Nanobody edits at the surface of a YCII-related domain-containing protein

The surface that the binder covers on its target, a YCII-related domain-containing protein, is largely helical, with leucines lying among polar and charged side chains and an arginine on a nearby strand. The binder is a nanobody (VHH) of 114 residues. All structures and all shifts in binding described here are computed predictions, and none has been checked by experiment.

Target sequence: MFIANLKYKKSLEEVNKVLESHLEYLDKYYKKGKFICSGRRFFPEMGGIILFNSDNLEEAKKIMYEDPFYTEEIADYEIIEFEAKIYDEKFSDFLISK

Starting nanobody sequence: QVQLVESGGGLVQAGGSLRLSCAASGSISDFILMGWYRQAPGKQRELVAAISFLGVTTYADSVKGRFTLSRDNAKNTVYLQMNSLKPEDTAVYYCNVWLRGAYWGQGTQVTVSS

The two are predicted to dock like this:
């Protein structure tokens, strides 16, 4: 399971110019069942977070490099892989089975 | 499901004004992005004006100082006031609202005669 931590490197005005394309990208991967949750990061500074499933780190990077925020250099990406070992029962539907 | 109804387009002489309206059938208070795009013949669709949940309004450079984006959350309506219109503003104008998904208006023609 993966977290992408996005740090904006352009003004919020420039972010808005690419935001529609970014939202289309998010919708595509939500419909594919890969994206679980995404939103605005407030701390340590304004940015974004995407929680998602991917088969491996190589695929995870490929998915992130498709983001218009990546291709238009709107944000820098930190990709964190983790194991969902302990979780609330309501979260179980988002786990990749076996 | 949200329906968007656009109005206020038409034919106007250069230097004139138009006000575009986009009425949503449901609440837009939880918007991620909303505003106006336009497409001229033979060109790609371009951003005209939009406000995001980040709290910033963005205008295309070609319309800054002439166009004003506004909204009335009580009426679930987004407006584009277009002043000092030029022939190059001629295009189909589309209202766009992102909530949990994208909603687009049908487009309204704006034609500015010289």
């Amino acid at each position: 399971m993966f977290i992408a931590n996005l740090k904006y490197k352009k003004s919020l005005e420039e972010v808005n110019k690419v935001l529609e394309s970014h939202l289309e990208y998010l919708d595509k991967y939500y419909k594919k069942g890969k994206f679980i949750c995404s939103g605005r990061r407030f701390f340590p500074e304004m940015g974004g977070i995407i929680l998602f499933n991917s088969d491996n780190l190589e695929e995870a990077k490929k998915i992130m490099y498709e983001d218009p925020f990546y291709t238009e250099e709107i944000a820098d990406y930190e990709i964190i892989e983790f194991e969902a070992k302990i979780y609330d029962e309501k979260f179980s539907d988002f786990l990749i089975s076996k | 499901q949200v329906q968007l109804v656009e109005s206020g387009g038409g034919l106007v002489q250069a230097g004139g004004s138009l006000r575009l309206s986009c009425a949503a059938s449901g609440s837009i208070s939880d918007f991620i992005l909303m505003g106006w795009y336009r497409q001229a013949p033979g060109k790609q669709r371009e951003l005209v004006a939009a406000i995001s949940f980040l709290g910033v309004t963005t205008y295309a450079d070609s319309v800054k100082g002439r166009f004003t984006l506004s909204r009335d959350n009580a009426k679930n309506t987004v407006y584009l006031q277009m002043n000092s219109l030029k022939p190059e503003d001629t295009a189909v104008y589309y209202c766009n609202v992102w909530l949990r998904g994208a909603y687009w208006g049908q487009g309204t023609q704006v034609t500015v005669s010289s």

Residues are numbered sequentially along each chain, not by an antibody scheme. In the starting model, the nanobody's CDR2 loop meets target Leu12, Glu13, Asn16, Lys17 and Arg40. CDR1 covers target Leu19, Glu20 and Leu23, while CDR3 rests on target Leu23 and Glu24. From the binder's framework, Tyr37 touches target Glu20, Leu47 touches target Lys17, and Lys64 forms a salt bridge with target Glu13. Each mutant is made from the best design so far, initially the starting nanobody, and is compared with it.

The CDR2 mutant F53L ranks about the same as the starting design and is not kept. Binder Phe53 lies against target Arg40 and hydrogen-bonds to it through the backbone, and leucine does both as well. A backbone bond needs no particular side chain, which may explain why the aromatic ring is dispensable.

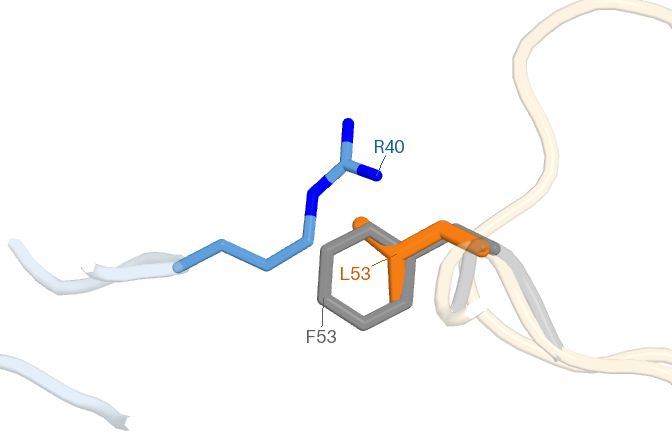
F53L beside target Arg40, with the old side chain in gray, the new one in orange and the target in blue. Each close-up shows one of several predicted models, with close polar atoms joined by dashes; the text follows the consensus of the predictions, so the two can differ.

W98D, in CDR3, ranks far worse. Binder Trp98 spreads its ring over target Leu23 and Glu24, whereas the aspartate mutant cannot be placed reliably on the target. Aspartate offers the leucine little nonpolar surface and would bring a negative charge near the glutamate, and either effect could contribute.

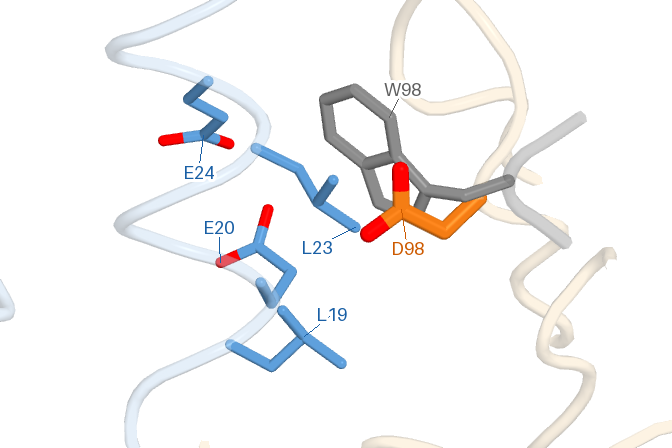
W98D laid onto the earlier design's pose, with target Leu19, Glu20, Leu23 and Glu24.

The calculation strongly disfavors S52V. Binder Ser52, in CDR2, forms a hydrogen bond with target Asn16, and with valine in its place no dependable binding arrangement emerges. Valine has no hydroxyl and branches close to the backbone, so it probably both removes the bond and crowds the asparagine.

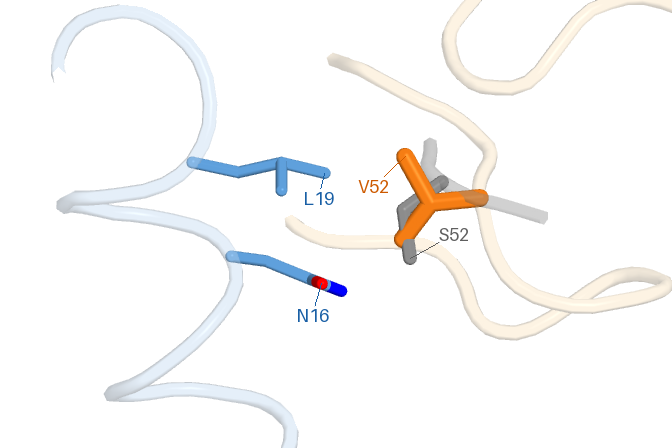
S52V with target Asn16 and Leu19.

T58V, further along CDR2, ranks far below the starting design. Binder Thr58 hydrogen-bonds to target Asn16 and to the backbone of target Glu13, and it sits against those residues and Lys17. The mutant's position on the target is uncertain. Because valine is nearly the shape of threonine, with a methyl replacing the hydroxyl, the result points to the hydroxyl as the important feature.

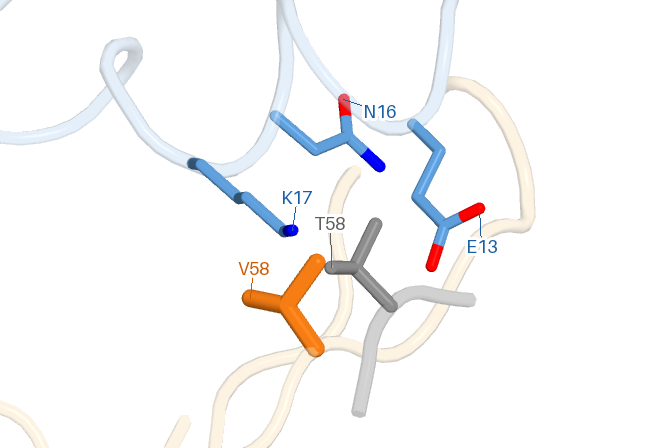
T58V with target Glu13, Asn16 and Lys17.

S52Y is heavily disfavored. The bond from binder Ser52 to target Asn16 gives way to a model with no trustworthy interface. Tyrosine does carry a hydroxyl, but at the far end of a large ring, where it is unlikely to stand in for that of serine.

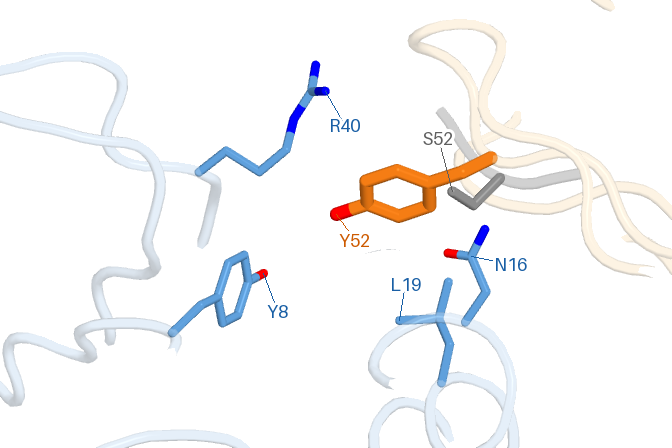
S52Y among target Tyr8, Asn16, Leu19 and Arg40.

The S52L mutant ranks far worse. A leucine side chain cannot reproduce the serine's hydrogen bond to target Asn16, and the complex is again poorly defined. Taken with valine and tyrosine, this suggests that the site needs a small polar residue, although the effects of added bulk and lost bonding cannot be separated.

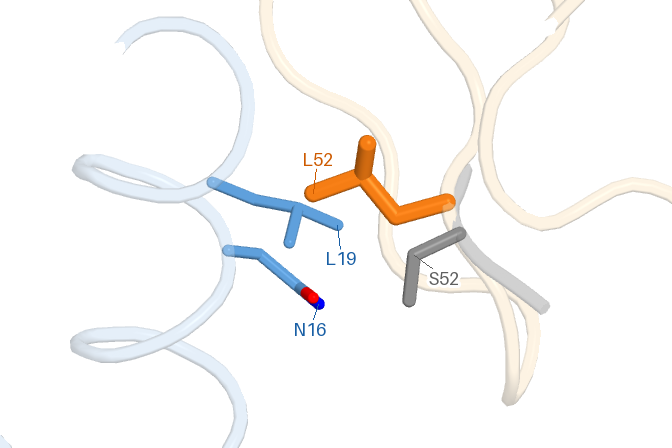
S52L next to target Asn16 and Leu19.

F53Y leaves the ranking essentially unchanged and is not carried forward. Binder Tyr53 keeps the backbone hydrogen bond and the packing that phenylalanine has with target Arg40. The added hydroxyl finds no new partner, consistent with a position that accepts some variation without gaining from it.

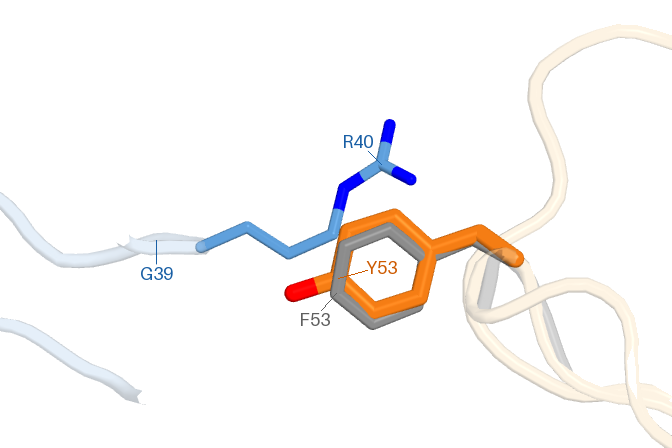
F53Y with target Gly39 and Arg40.

The double mutant L33F/W98K ranks worse. In the starting design, binder Leu33 in CDR1 fits against target Leu19, Glu20 and Leu23, and binder Trp98 covers target Leu23 and Glu24. The mutant yields no reliable complex, so there is no evidence that the lysine pairs with a nearby glutamate. Crowding by phenylalanine or loss of the tryptophan ring could be responsible, but neither edit is tested alone.

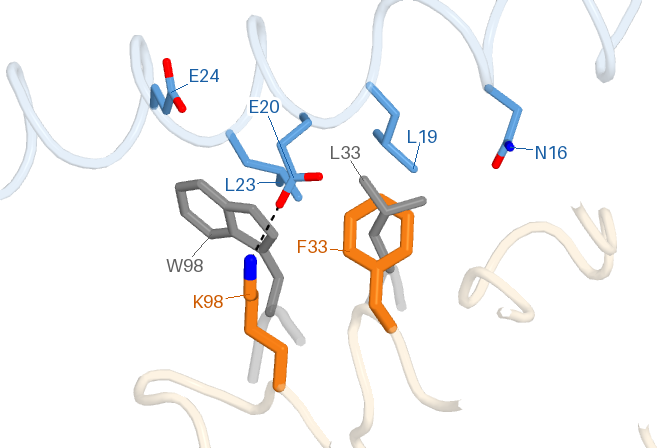
L33F/W98K with target Asn16, Leu19, Glu20, Leu23 and Glu24.

T58R is strongly disfavored by the calculation. Arginine might seem a match for target Glu13, but the threonine it replaces bonds to that residue's backbone and to target Asn16 at short range. No convincing placement is found for the mutant. A long side chain probably cannot recreate that geometry, and its positive charge would also lie near target Lys17.

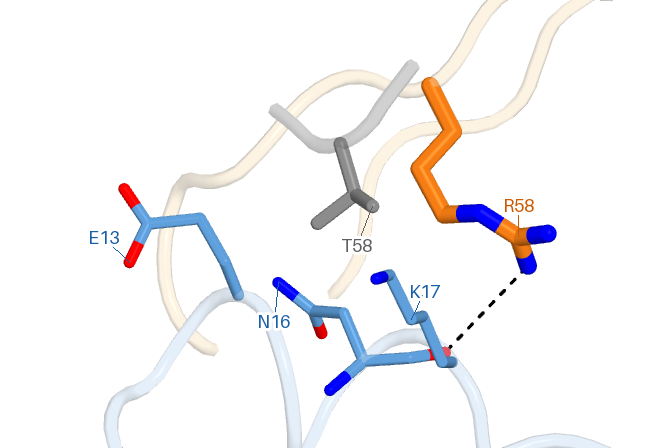
T58R beside target Glu13, Asn16 and Lys17.

With L54Q, in CDR2, the design ranks much worse. Binder Leu54 nestles against target Leu12 and Arg40, while the glutamine mutant has no well-defined binding mode. The target leucine and the hydrocarbon stem of the arginine plausibly form a nonpolar patch, where an amide would shed water without finding good partners.

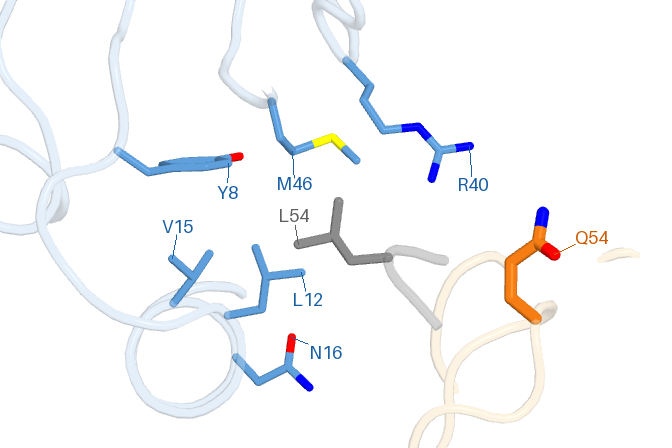
L54Q laid onto the earlier design's pose, with target Tyr8, Leu12, Val15, Asn16, Arg40 and Met46.

F53Q/W98N ranks far worse. It replaces the binder rings that touch target Arg40 and target Leu23 and Glu24 with polar amides, and the resulting model is too uncertain to show new contacts. The earlier results at these positions make loss of Trp98 the likelier cause, but a cost from Gln53 cannot be excluded.

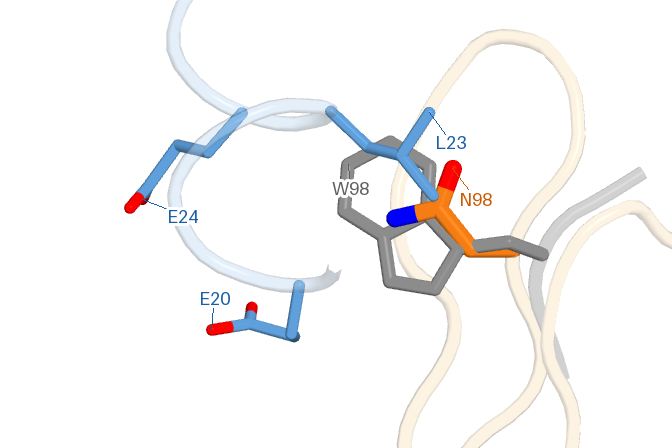
The W98N edit with target Glu20, Leu23 and Glu24.

The calculation neither favors nor disfavors F53Y/T58S, and the starting nanobody remains the best design so far. Binder Tyr53 engages target Arg40 as before. Binder Ser58 no longer packs against target Asn16, but it retains the hydrogen bonds to that residue and to the Glu13 backbone, and still touches target Glu13 and Lys17. Set against valine and arginine, serine supports the inference that position 58 needs a hydroxyl on a short side chain.

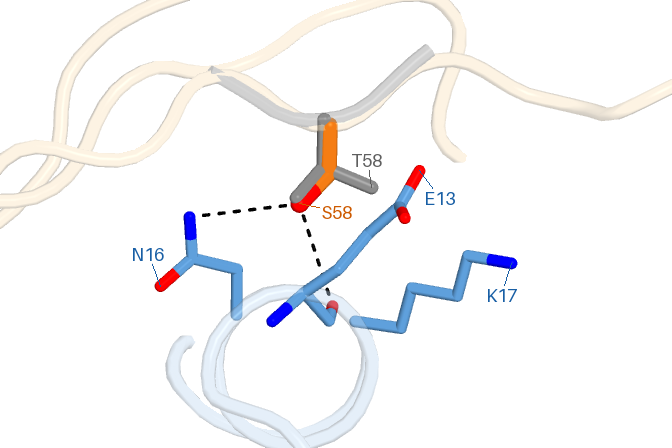
The T58S edit with target Glu13, Asn16 and Lys17.

M34L, in CDR1, ranks better and becomes the best design so far. Neither methionine nor leucine at this binder position makes a lasting contact with the target, so the contacts do not explain the gain. This side chain usually points into the nanobody core, and an indirect effect on the loop is possible.

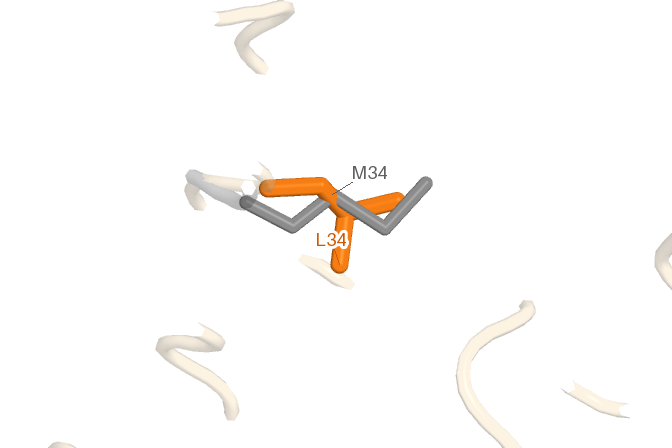
M34L, with no target residue near enough to be drawn.

Added to M34L, the CDR3 edit N96L ranks far better and is carried forward. Binder Asn96 only grazes target Glu20, whereas leucine settles against it. Although glutamate is charged at its tip, its methylene groups offer a surface for nonpolar packing. Leucine may exploit that surface while sparing the interface the cost of a partly buried amide.

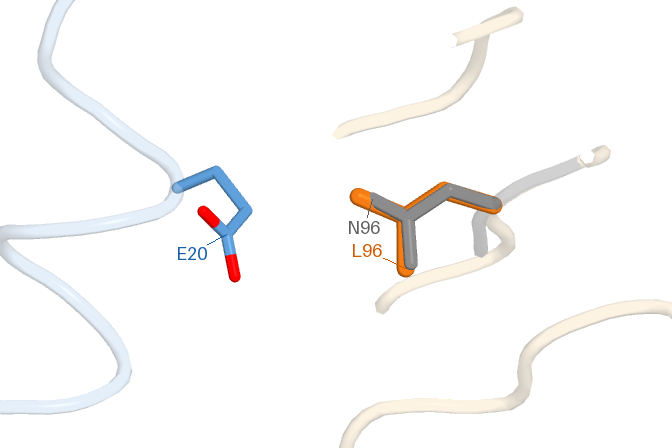
N96L beside target Glu20.

F53M/V56N is strongly disfavored relative to the M34L/N96L design. Binder Met53 preserves the packing and backbone bond with target Arg40. Binder Asn56, also in CDR2, keeps the backbone bond to target Asn16 but loses the valine's packing against target Leu12 and Glu13. Elsewhere, binder Lys64 comes close to target Lys17, bringing like charges together. The lost packing and this repulsion are plausible causes, though neither edit is isolated.

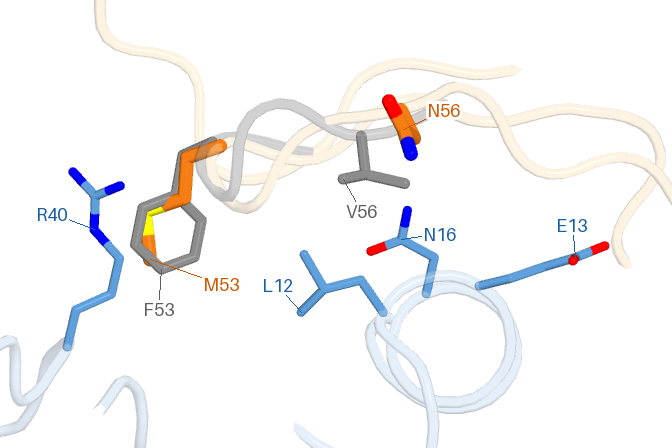
F53M/V56N with target Leu12, Glu13, Asn16 and Arg40.

W98H ranks about level with the best design so far and is not adopted. Binder His98 still lies against target Leu23 but no longer reaches Glu24, and binder Leu47 loses touch with target Lys17. A smaller ring covering the target leucine therefore appears sufficient, at least with M34L/N96L present, which the earlier mutants at this position lack.

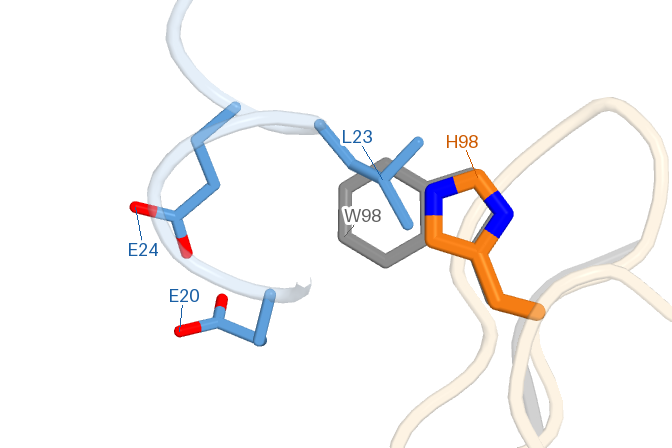
W98H with target Glu20, Leu23 and Glu24.

The calculation favors L54F/A102G, and both edits join the best design so far. Binder Phe54 keeps the leucine's contacts with target Leu12 and Arg40 and extends to target Tyr8, on a strand, and Met46, in a loop. Binder position 102, in CDR3, has no persistent target contact as alanine or glycine, and the contact of binder Leu47 with target Lys17 is lost. Fuller coverage of a nonpolar patch would fit both this gain and the L54Q result, but the glycine may also contribute.

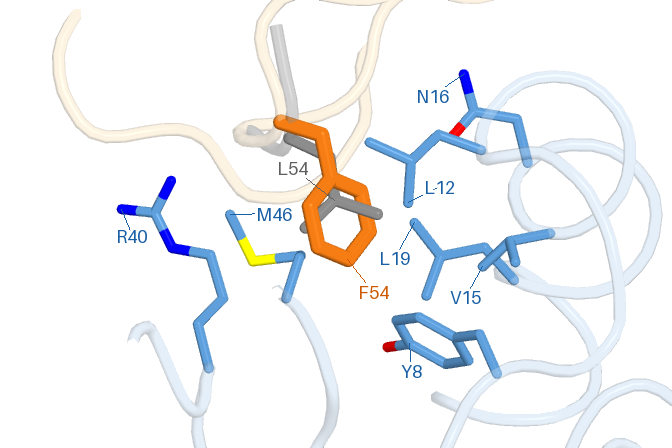
The L54F edit among target Tyr8, Leu12, Val15, Asn16, Leu19, Arg40 and Met46.

On this background, S52R ranks far worse and is discarded. Binder Ser52 still hydrogen-bonds to target Asn16 before the edit, and afterwards the nanobody has no credible placement. Any attraction between arginine and target Glu20 evidently fails to compensate, and as with valine, tyrosine and leucine, the side chain is probably too large for the site.

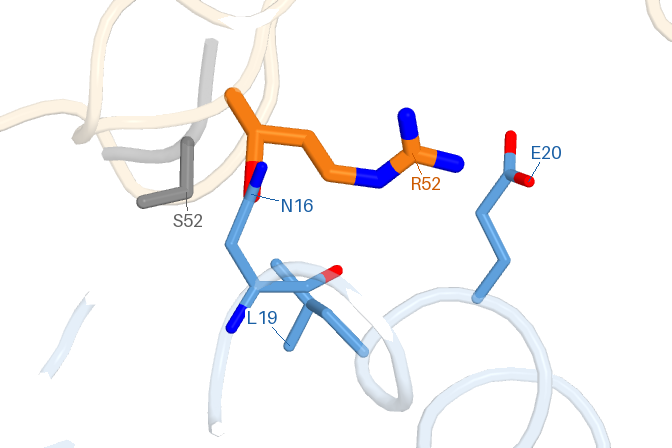
S52R with target Asn16, Leu19 and Glu20.

The best design overall is M34L/L54F/N96L/A102G, which ranks far better than the starting nanobody and has a confidently predicted interface. It retains the original CDR2 hydrogen bonds and the salt bridge, reaches further across the target with Phe54, and surrounds target Glu20 with binder Leu33, Tyr37, Leu96 and the framework residue Trp104.

Final nanobody sequence: QVQLVESGGGLVQAGGSLRLSCAASGSISDFILLGWYRQAPGKQRELVAAISFFGVTTYADSVKGRFTLSRDNAKNTVYLQMNSLKPEDTAVYYCLVWLRGGYWGQGTQVTVSS

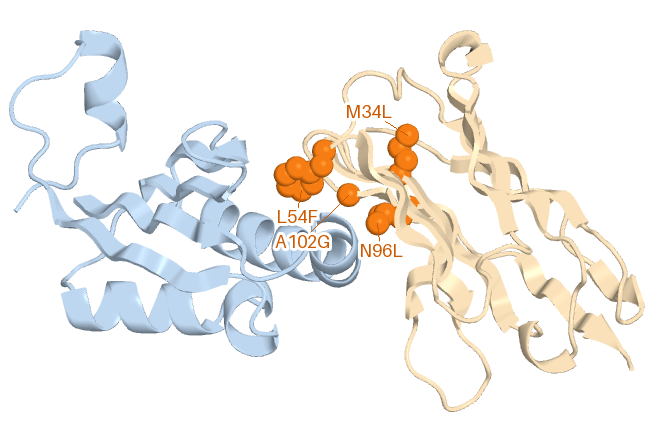
The whole final complex, with the target in pale blue, the binder in pale orange and the side chains that differ from the start as orange spheres.

Against this target, the predictions favor a binder with short hydrogen-bonding side chains facing target Asn16 and nonpolar packing on either side. The polar center calls for serine at binder position 52 and threonine or serine at 58. On one side, the calculation prefers a hydrophobic residue at binder position 54, where phenylalanine reaches target Tyr8 and Met46, and probably valine at 56 against target Leu12. On the other, it prefers leucine at binder position 96 against target Glu20 and a ring, tryptophan or histidine, at 98 over target Leu23. Binder position 53 accepts phenylalanine, leucine or tyrosine, and leucine is favored at 34 for reasons the contacts do not reveal.

The binder edits that the predictions argue against are larger side chains at 52, loss of the hydroxyl at 58, a polar amide at 54 and aspartate at 98. Phenylalanine at 33, asparagine at 56, and lysine or asparagine at 98 are also suspect, although each appears only alongside another edit. Despite the glutamates on this surface, no mutant that adds a positive charge is favored, which suggests that close fit and well-placed hydroxyls matter more here than opposite charge.